# A nanobody on a hydrophobic face of L-2-amino-thiazoline-4-carboxylic acid hydrolase

The starting design is a 119-residue nanobody that sits against two helical segments and their connecting loop in L-2-amino-thiazoline-4-carboxylic acid hydrolase from the Terrabacteria group. Every structure and binding effect described here is a computational prediction, not a measurement.

Target sequence: MKRSYIEESFDEMAREASADRADALVRKMQERLSVLRRENADASKERMRHLESQILPSIAAYETLQDVMPKEEAFLAIHACVESNAWKKRKGFERLMHVPGMYRLMPWVFAKGTRASFNEAAGFEADEIQIGDGVWRIDMAKCPYYDVCGAYGCPELCGCFCDSDDICYADLHPKLIWHRTKTLGRGDDCCDFSLRIEGR

Starting nanobody: QVQLQESGGGLVQAGGSLRLSCAASERIDSIFSMGWYRQAPGKEREFVATIISTGSTVYADSVKGRFTISRDNAKNTVYLQMNSLKPEDTAVYYCAALELIDGKFNVYWGQGTQVTVSS

Backbone model:
Amino acid sequence: MKRSYIEESFDEMAREASADRADALVRKMQERLSVLRRENADASKERMRHLESQILPSIAAYETLQDVMPKEEAFLAIHACVESNAWKKRKGFERLMHVPGMYRLMPWVFAKGTRASFNEAAGFEADEIQIGDGVWRIDMAKCPYYDVCGAYGCPELCGCFCDSDDICYADLHPKLIWHRTKTLGRGDDCCDFSLRIEGR
Amino acid sequence: QVQLQESGGGLVQAGGSLRLSCAASERIDSIFSMGWYRQAPGKEREFVATIISTGSTVYADSVKGRFTISRDNAKNTVYLQMNSLKPEDTAVYYCAALELIDGKFNVYWGQGTQVTVSS
């Protein structure tokens, strides 16, 4: 079974938090994750991809760390883990930006990627405000990261994933402007994503 | 793996025209865009034009109004009609295809075809 990056990172998080209890924490996190997987076993394939890769491991790790640290410290550990992974994903986009003029295509790349991975089957609801003429502009009104974290009593975790979007996409190219001012995780009515070519 | 074959380069007088062709081997459903880049001696490769699978086109400012990109969807072939050529258009022209599968990006390049515009 392939482990998520959160599971791989949890071994170190547990040792840093409590060397004496590290093995017990890892076992508890895995047991909790098994329960979360069973509770979500009926999810679509598209939704399960998001649940397995990030959402459920994050919830399991966050809850388990609270056995040995305050909630605020557990949050920061998960946040740092998600941010570290976002920097790795950003490297792929940075390599793509080395192709001359690729920034001109990025709004269409985002439109295709959103439709493929952040769709209704996965539990997203996006309103495409403007796609074309060098603009990708959407409002994300519903998101499984927000919904599932909220359902398990940890809506604050959604912010980790919102922050990771900024890491992945901001400042990829001087002429490619990333912008987002609202998030569901902060209590706004949507996430107001924008990627546009300068001057558009 | 996509293989790209360019043709149509050559020597032309300033003000003249050329038409470049690029045929892709297979993988029609996975090709997100096909387009043209160019590289003059001692300079970085630069974007010229691309056509996206939906038919939308993008041009570099330096060629807009002079160059036209088009695609024959049945043959998975793109064309670059180059009119009003200038000495500054002299370069090796490369065909490129962008493949996007499951969030992974692959860029494929042709071997290049020389375009020389004499003054």

Numbering is sequential along each chain and follows no antibody scheme.

The interface is largely hydrophobic. In the nanobody's CDR1, Phe32 rests against target Trp108, Val109 and Lys112. In CDR2, Thr50 meets target Leu105, Ile52 and Ser56 lie against target Trp108, and Val58 touches target Arg104. CDR3 places Leu98 on target Met102, Val107 on target Val99, and Phe105 against target Phe93, Leu96 and Val109. The framework also takes part: Tyr37 contacts target Val99 and Pro100, Trp109 contacts target Val99, and Phe47 covers target Gly101 and Arg104.

Each candidate is made by mutating the reference, the best nanobody so far, and is compared with it. Mutations carry forward only when a candidate becomes the new reference.

## CDR3 and the patch around target Phe93

Ser33→Met in CDR1, together with Phe105→Leu in CDR3, is predicted to be harmful. In the reference, Ser33 only grazes target Leu105, while Phe105 spans target Phe93, Leu96 and Val109. The candidate has no reliable pose. Methionine may need too much room, or leucine may cover less than the ring does, but the effects cannot be separated.

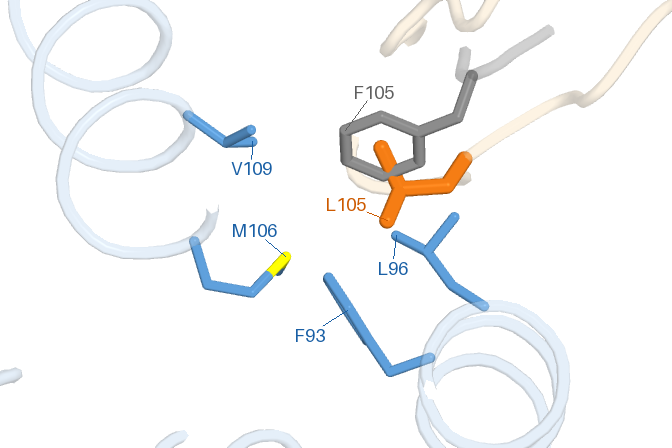
Phe105→Leu is shown with the old side chain in gray, the new one in orange, and target Phe93, Leu96, Met106 and Val109 in blue. Here and below, any dashes link polar atoms that lie close in one sampled model; the text counts only contacts that most of the models share.

Phe105→Tyr alone scores below the reference. It keeps the ring but brings a hydroxyl to the nonpolar patch that phenylalanine covers. Burying that group without a hydrogen-bond partner could be costly, although the modelled complex is too uncertain to show this.

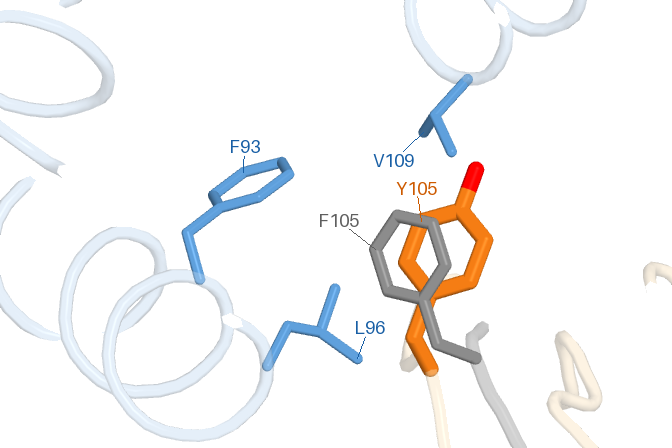
Phe105→Tyr appears beside target Phe93, Leu96 and Val109.

## Along the helix from target Met102 to Lys112

With Ile52→Tyr in CDR2, predicted binding is reduced. Isoleucine lays a compact, branched side chain against target Trp108. The longer, more polar tyrosine may fit that space poorly, though its own contacts cannot be assigned.

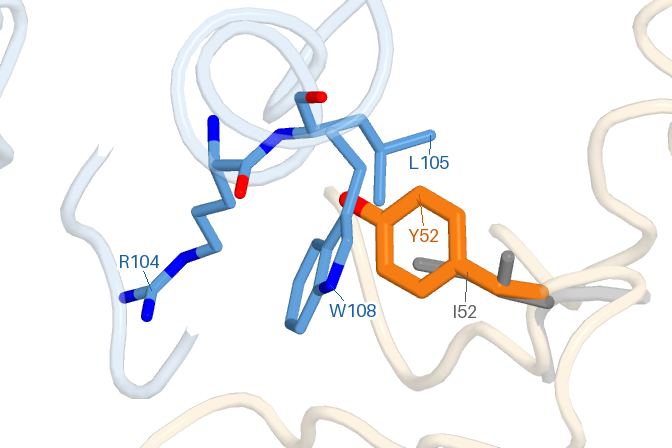
Ile52→Tyr is overlaid on the reference pose, with target Arg104, Leu105 and Trp108.

Leu98→Phe in CDR3 is expected to reduce affinity. Leucine contacts target Met102, and the candidate cannot be placed with confidence. Aromatic rings often pair well with methionine, so the difficulty is plausibly one of size or shape.

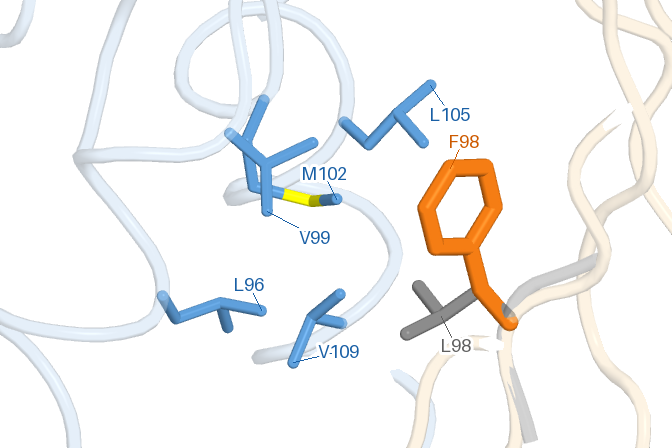
Leu98→Phe is laid onto the reference pose among target Leu96, Val99, Met102, Leu105 and Val109.

Combining Phe32→Arg in CDR1 with Leu98→Phe also scores below the reference. Arginine replaces a ring that lies on target Trp108 and Val109, and could bring a positive charge near target Lys112. No dependable pose supports this reading, and since Leu98→Phe is unfavorable by itself, arginine's share is unknown.

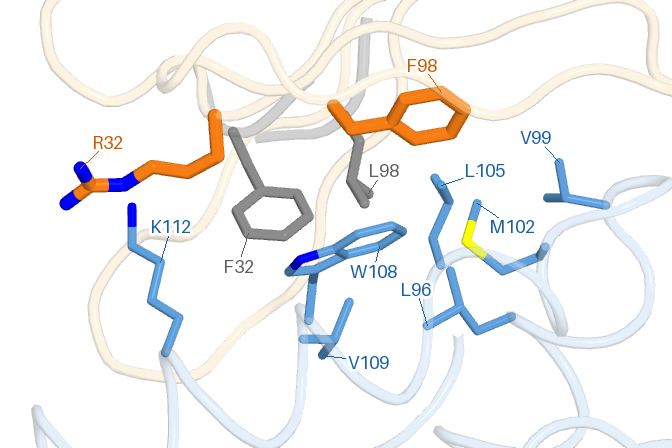
Phe32→Arg and Leu98→Phe are overlaid on the reference pose, near target Met102, Trp108, Val109 and Lys112.

The CDR2 pair Ile52→Leu and Thr54→Ala is predicted to be harmful. Ile52 leans on target Trp108, whereas Thr54 has no consistent contact with the target. Moving the branch at position 52 could spoil the fit, and losing threonine could alter the loop, but the candidate's geometry is unresolved.

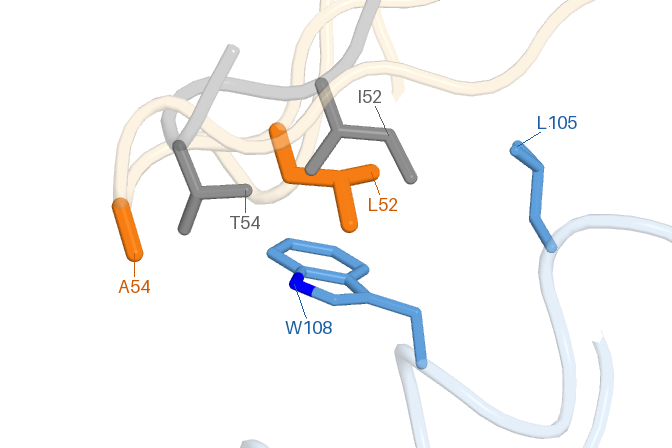
The Ile52→Leu and Thr54→Ala candidate is shown with target Leu105 and Trp108.

Leu100→Ile in CDR3 is expected to enhance affinity greatly, and this candidate becomes the reference. Leucine only brushes target Val109, while isoleucine packs against it. The binder's Phe105 also gains contact with target Gly92. Isoleucine branches closer to the backbone, which probably puts its bulk where the target can meet it and may help settle the loop. The two side chains are isomers, so the gain points to shape.

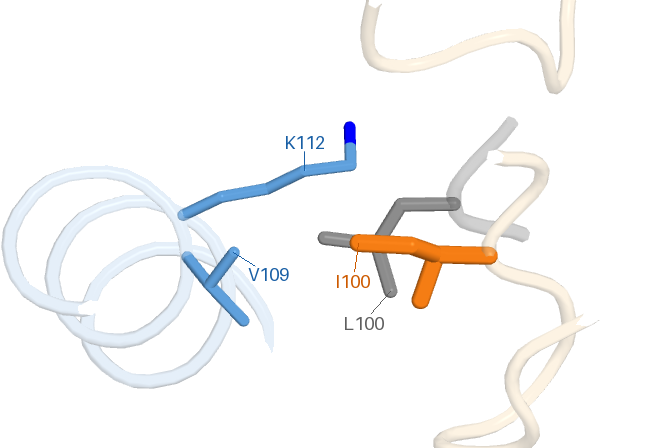
Leu100→Ile is drawn next to target Val109 and Lys112.

## The surfaces around target Leu105 and Leu96

On the reference that now carries Ile100, Thr50→Tyr with Ile52→Leu sharply reduces predicted binding. Both original CDR2 residues contact target Leu105, and Ile52 also meets target Trp108. A tyrosine ring could crowd this shared space, but there is no trustworthy pose, and neither mutation can be blamed alone.

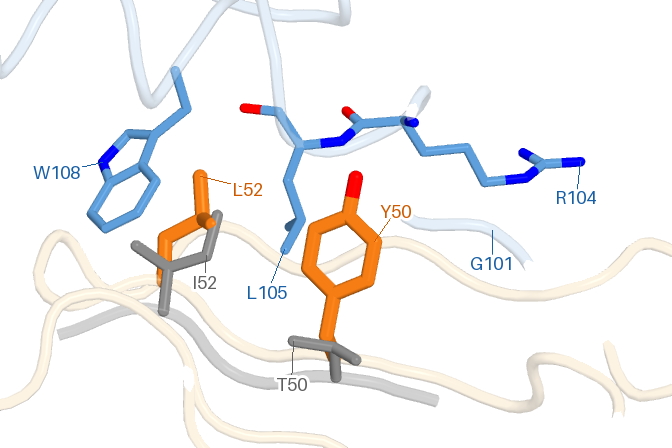
Thr50→Tyr and Ile52→Leu appear with target Gly101, Arg104, Leu105 and Trp108.

Phe105→Ile scores far below the reference. The CDR3 phenylalanine reaches target Gly92, Phe93, Leu96 and Val109, while isoleucine retains only target Leu96. Hydrophobic character alone appears insufficient: the broad ring bridges both helical segments, and the shorter side chain does not.

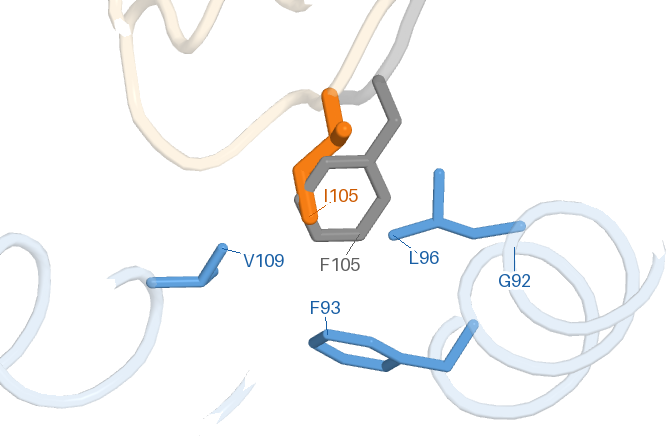
Phe105→Ile is shown against target Gly92, Phe93, Leu96 and Val109.

Ser33→Ile in CDR1 is predicted to be very harmful. Serine makes only glancing contact with target Leu105, and the isoleucine candidate has no well-defined placement. A light contact need not mean there is a cavity to fill. This position may require a small residue, either for space or for the shape of the loop.

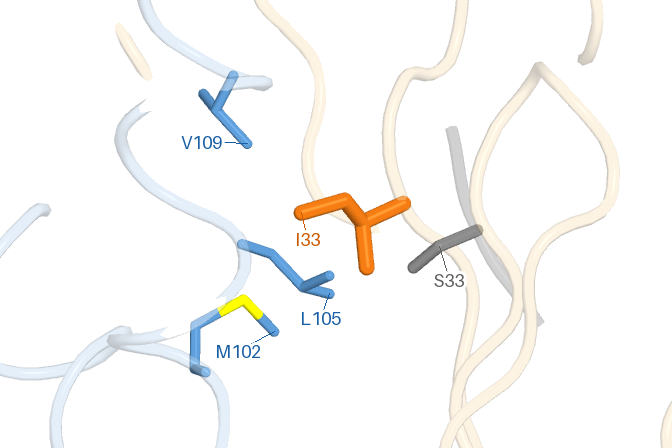
Ser33→Ile is drawn with target Met102, Leu105 and Val109.

With Phe105→Pro, predicted binding is greatly reduced. Of the ring's partners, only target Leu96 remains, and the binder's Val58 also loses its contact with target Arg104. Proline removes the aromatic surface and constrains the CDR3 backbone, and the loss over in CDR2 suggests that the disturbance spreads.

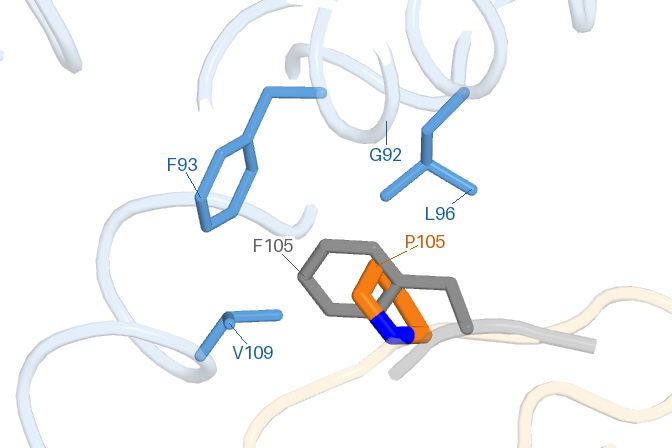
Phe105→Pro appears beside target Gly92, Phe93, Leu96 and Val109.

## Around target Trp108

Ile52→Phe is expected to reduce affinity. Isoleucine contacts target Leu105 and Trp108, whereas phenylalanine contacts target Trp108 and Lys112, with the nanobody in a different pose. The larger ring seems to be accommodated only by reseating the binder, so adding an aromatic neighbor to tryptophan is no assured gain.

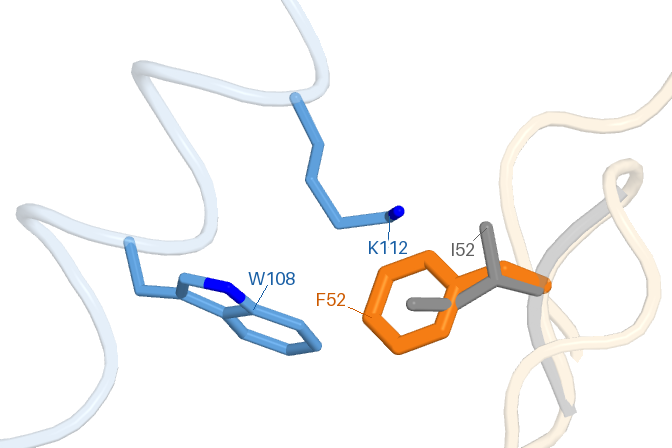
Ile52→Phe is shown with target Trp108 and Lys112, with the reference binder laid onto the new pose.

Phe32→Tyr in CDR1 plus Leu98→Val in CDR3 scores far below the reference. One mutation adds a hydroxyl to the ring lying on target Trp108, Val109 and Lys112, and the other shortens the side chain that reaches target Met102. Either could weaken packing, and the uncertain model does not distinguish them.

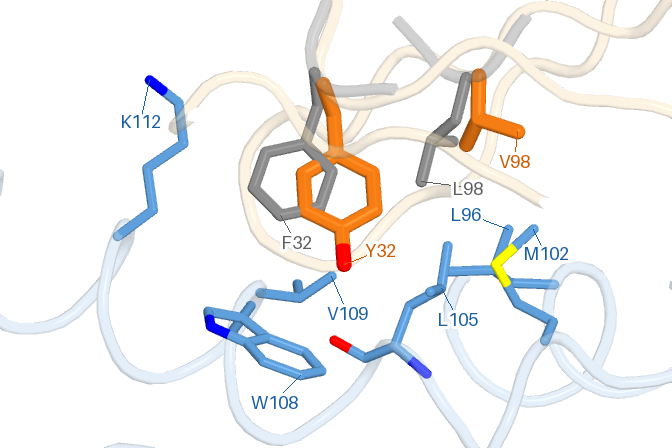
Phe32→Tyr and Leu98→Val are overlaid on the reference pose, near target Met102, Trp108, Val109 and Lys112.

Thr50→Met with Ser56→Asn, both in CDR2, is predicted to be helpful, and the pair joins Ile100 in the new reference. The partners stay the same: target Leu105 for position 50 and target Trp108 for position 56. In the framework, Tyr37 gains a hydrogen bond to the backbone of target Pro100. Flexible, nonpolar methionine may mold to leucine better than threonine does, and asparagine's flat amide may suit the indole ring, but the credit belongs to the pair.

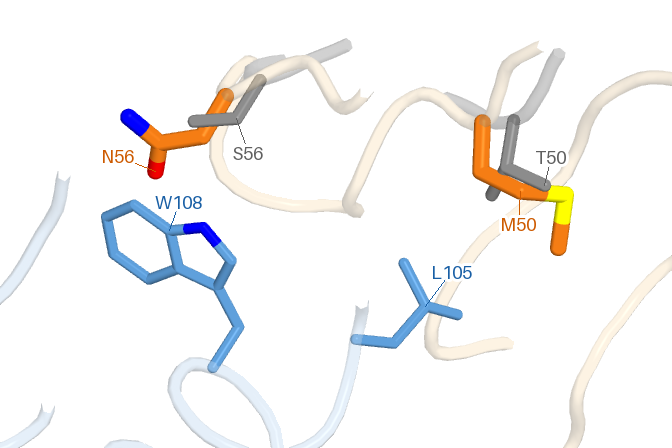
Thr50→Met and Ser56→Asn are drawn with target Leu105 and Trp108.

Asn56→Trp is expected to reduce affinity severely. Asparagine lies against target Trp108, as serine does in earlier designs. The much larger tryptophan may not fit beside that ring, although no reliable pose confirms a clash.

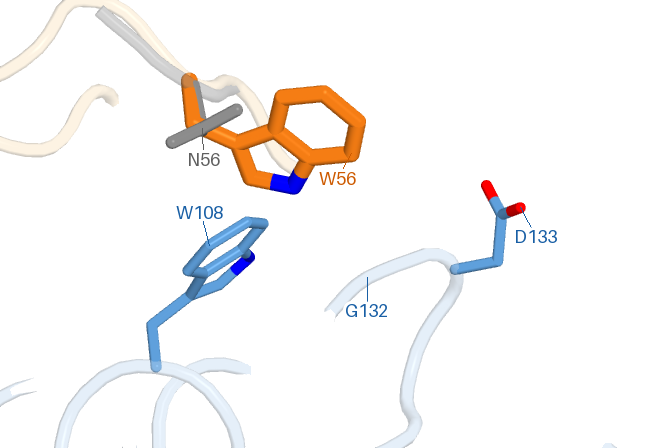
Asn56→Trp is laid onto the reference pose beside target Trp108, Gly132 and Asp133.

## From the CDR2 rim to the base of CDR3

Tyr59→Glu leaves predicted binding essentially unchanged, and the reference keeps its tyrosine. Both side chains only skim target Arg104 from the edge of CDR2. Glutamate could in principle pair with arginine, but no salt bridge appears, which may be why the added charge brings no benefit.

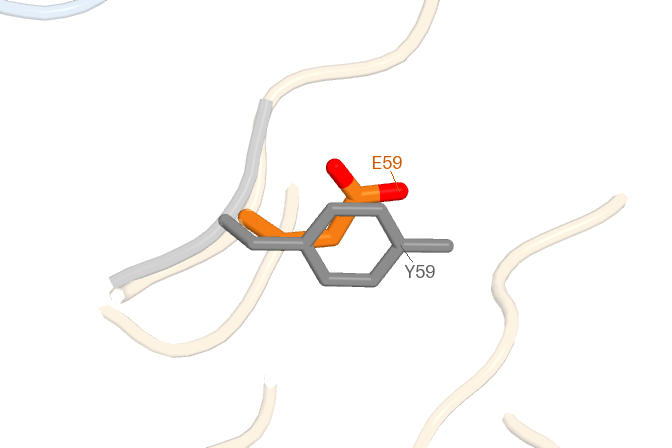
Tyr59→Glu is shown alone, with no target residue close enough to draw.

Ile52→Leu combined with Asn56→Ser is predicted to be strongly harmful. Both reference residues pack against target Trp108. In the candidate the nanobody sits differently, with Leu52 against target Trp108 and Lys112 and Ser56 only lightly touching them. The new contacts at position 52 resemble those of Ile52→Phe, hinting that isoleucine helps set the pose, though the return to serine may contribute.

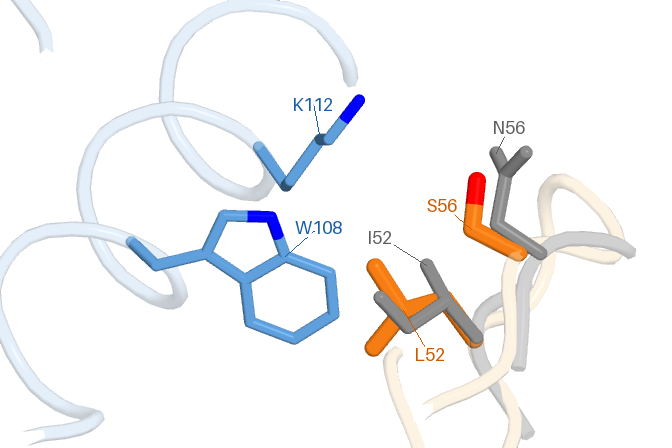
Ile52→Leu and Asn56→Ser appear with target Trp108 and Lys112, with the reference binder laid onto the new pose.

Leu98→Val by itself scores far below the reference. Here leucine makes only faint contact with target Leu96, Met102, Leu105 and Val109, and the valine candidate cannot be positioned reliably. These contacts do not explain so large a loss. Since phenylalanine is also disfavored, leucine's particular size and shape may support CDR3 over this surface.

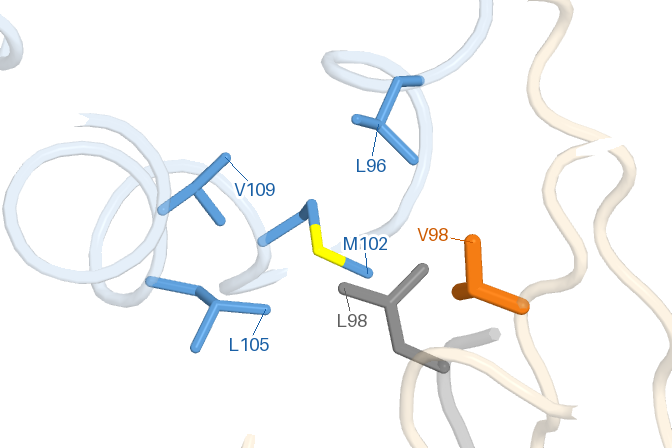
Leu98→Val is drawn among target Leu96, Met102, Leu105 and Val109.

## The interface as a whole

The best design carries Leu100→Ile, Thr50→Met and Ser56→Asn. Its predicted binding is greatly improved over the start, and its interface is modelled with confidence.

Final nanobody: QVQLQESGGGLVQAGGSLRLSCAASERIDSIFSMGWYRQAPGKEREFVAMIISTGNTVYADSVKGRFTISRDNAKNTVYLQMNSLKPEDTAVYYCAALEIIDGKFNVYWGQGTQVTVSS

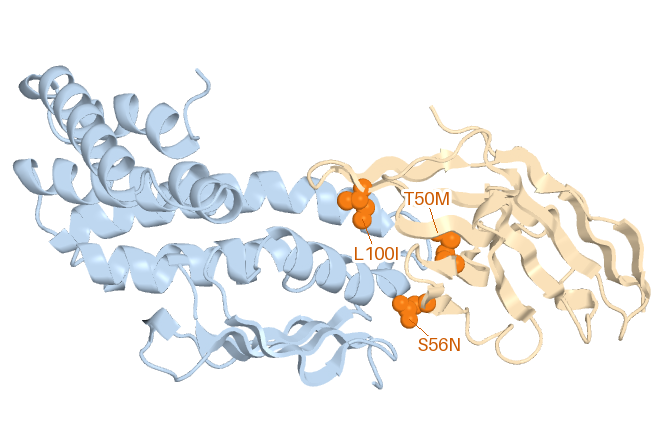
The whole final complex is shown with the target in pale blue, the binder in pale orange, and the side chains that differ from the start as orange spheres.

The predictions favor a binder that covers this hydrophobic face with closely fitted side chains. In CDR3, that means phenylalanine at 105 to bridge the helices, isoleucine at 100 against target Val109, and leucine at 98. In CDR2, they favor isoleucine at 52 against target Trp108, with Met50 and Asn56 together over target Leu105 and Trp108. In CDR1, small Ser33 is preferred, and Phe32 stays on target Trp108, Val109 and Lys112, although it is never varied alone.

The binder's Tyr37, Phe47 and Trp109 cover the target loop from Val99 to Gly101, and its Val58 rests on target Arg104 and Leu105. These positions are untested, as is binder Lys64, which lies near the like charge of target Arg200.

The predictions disfavor smaller or hydroxylated replacements for binder Phe105, aromatic rings at 52, 56 or 98, valine at 98, and isoleucine at 33. They are indifferent to glutamate at 59 on the rim. Across this surface, they reward matching shape more than added hydrophobic bulk.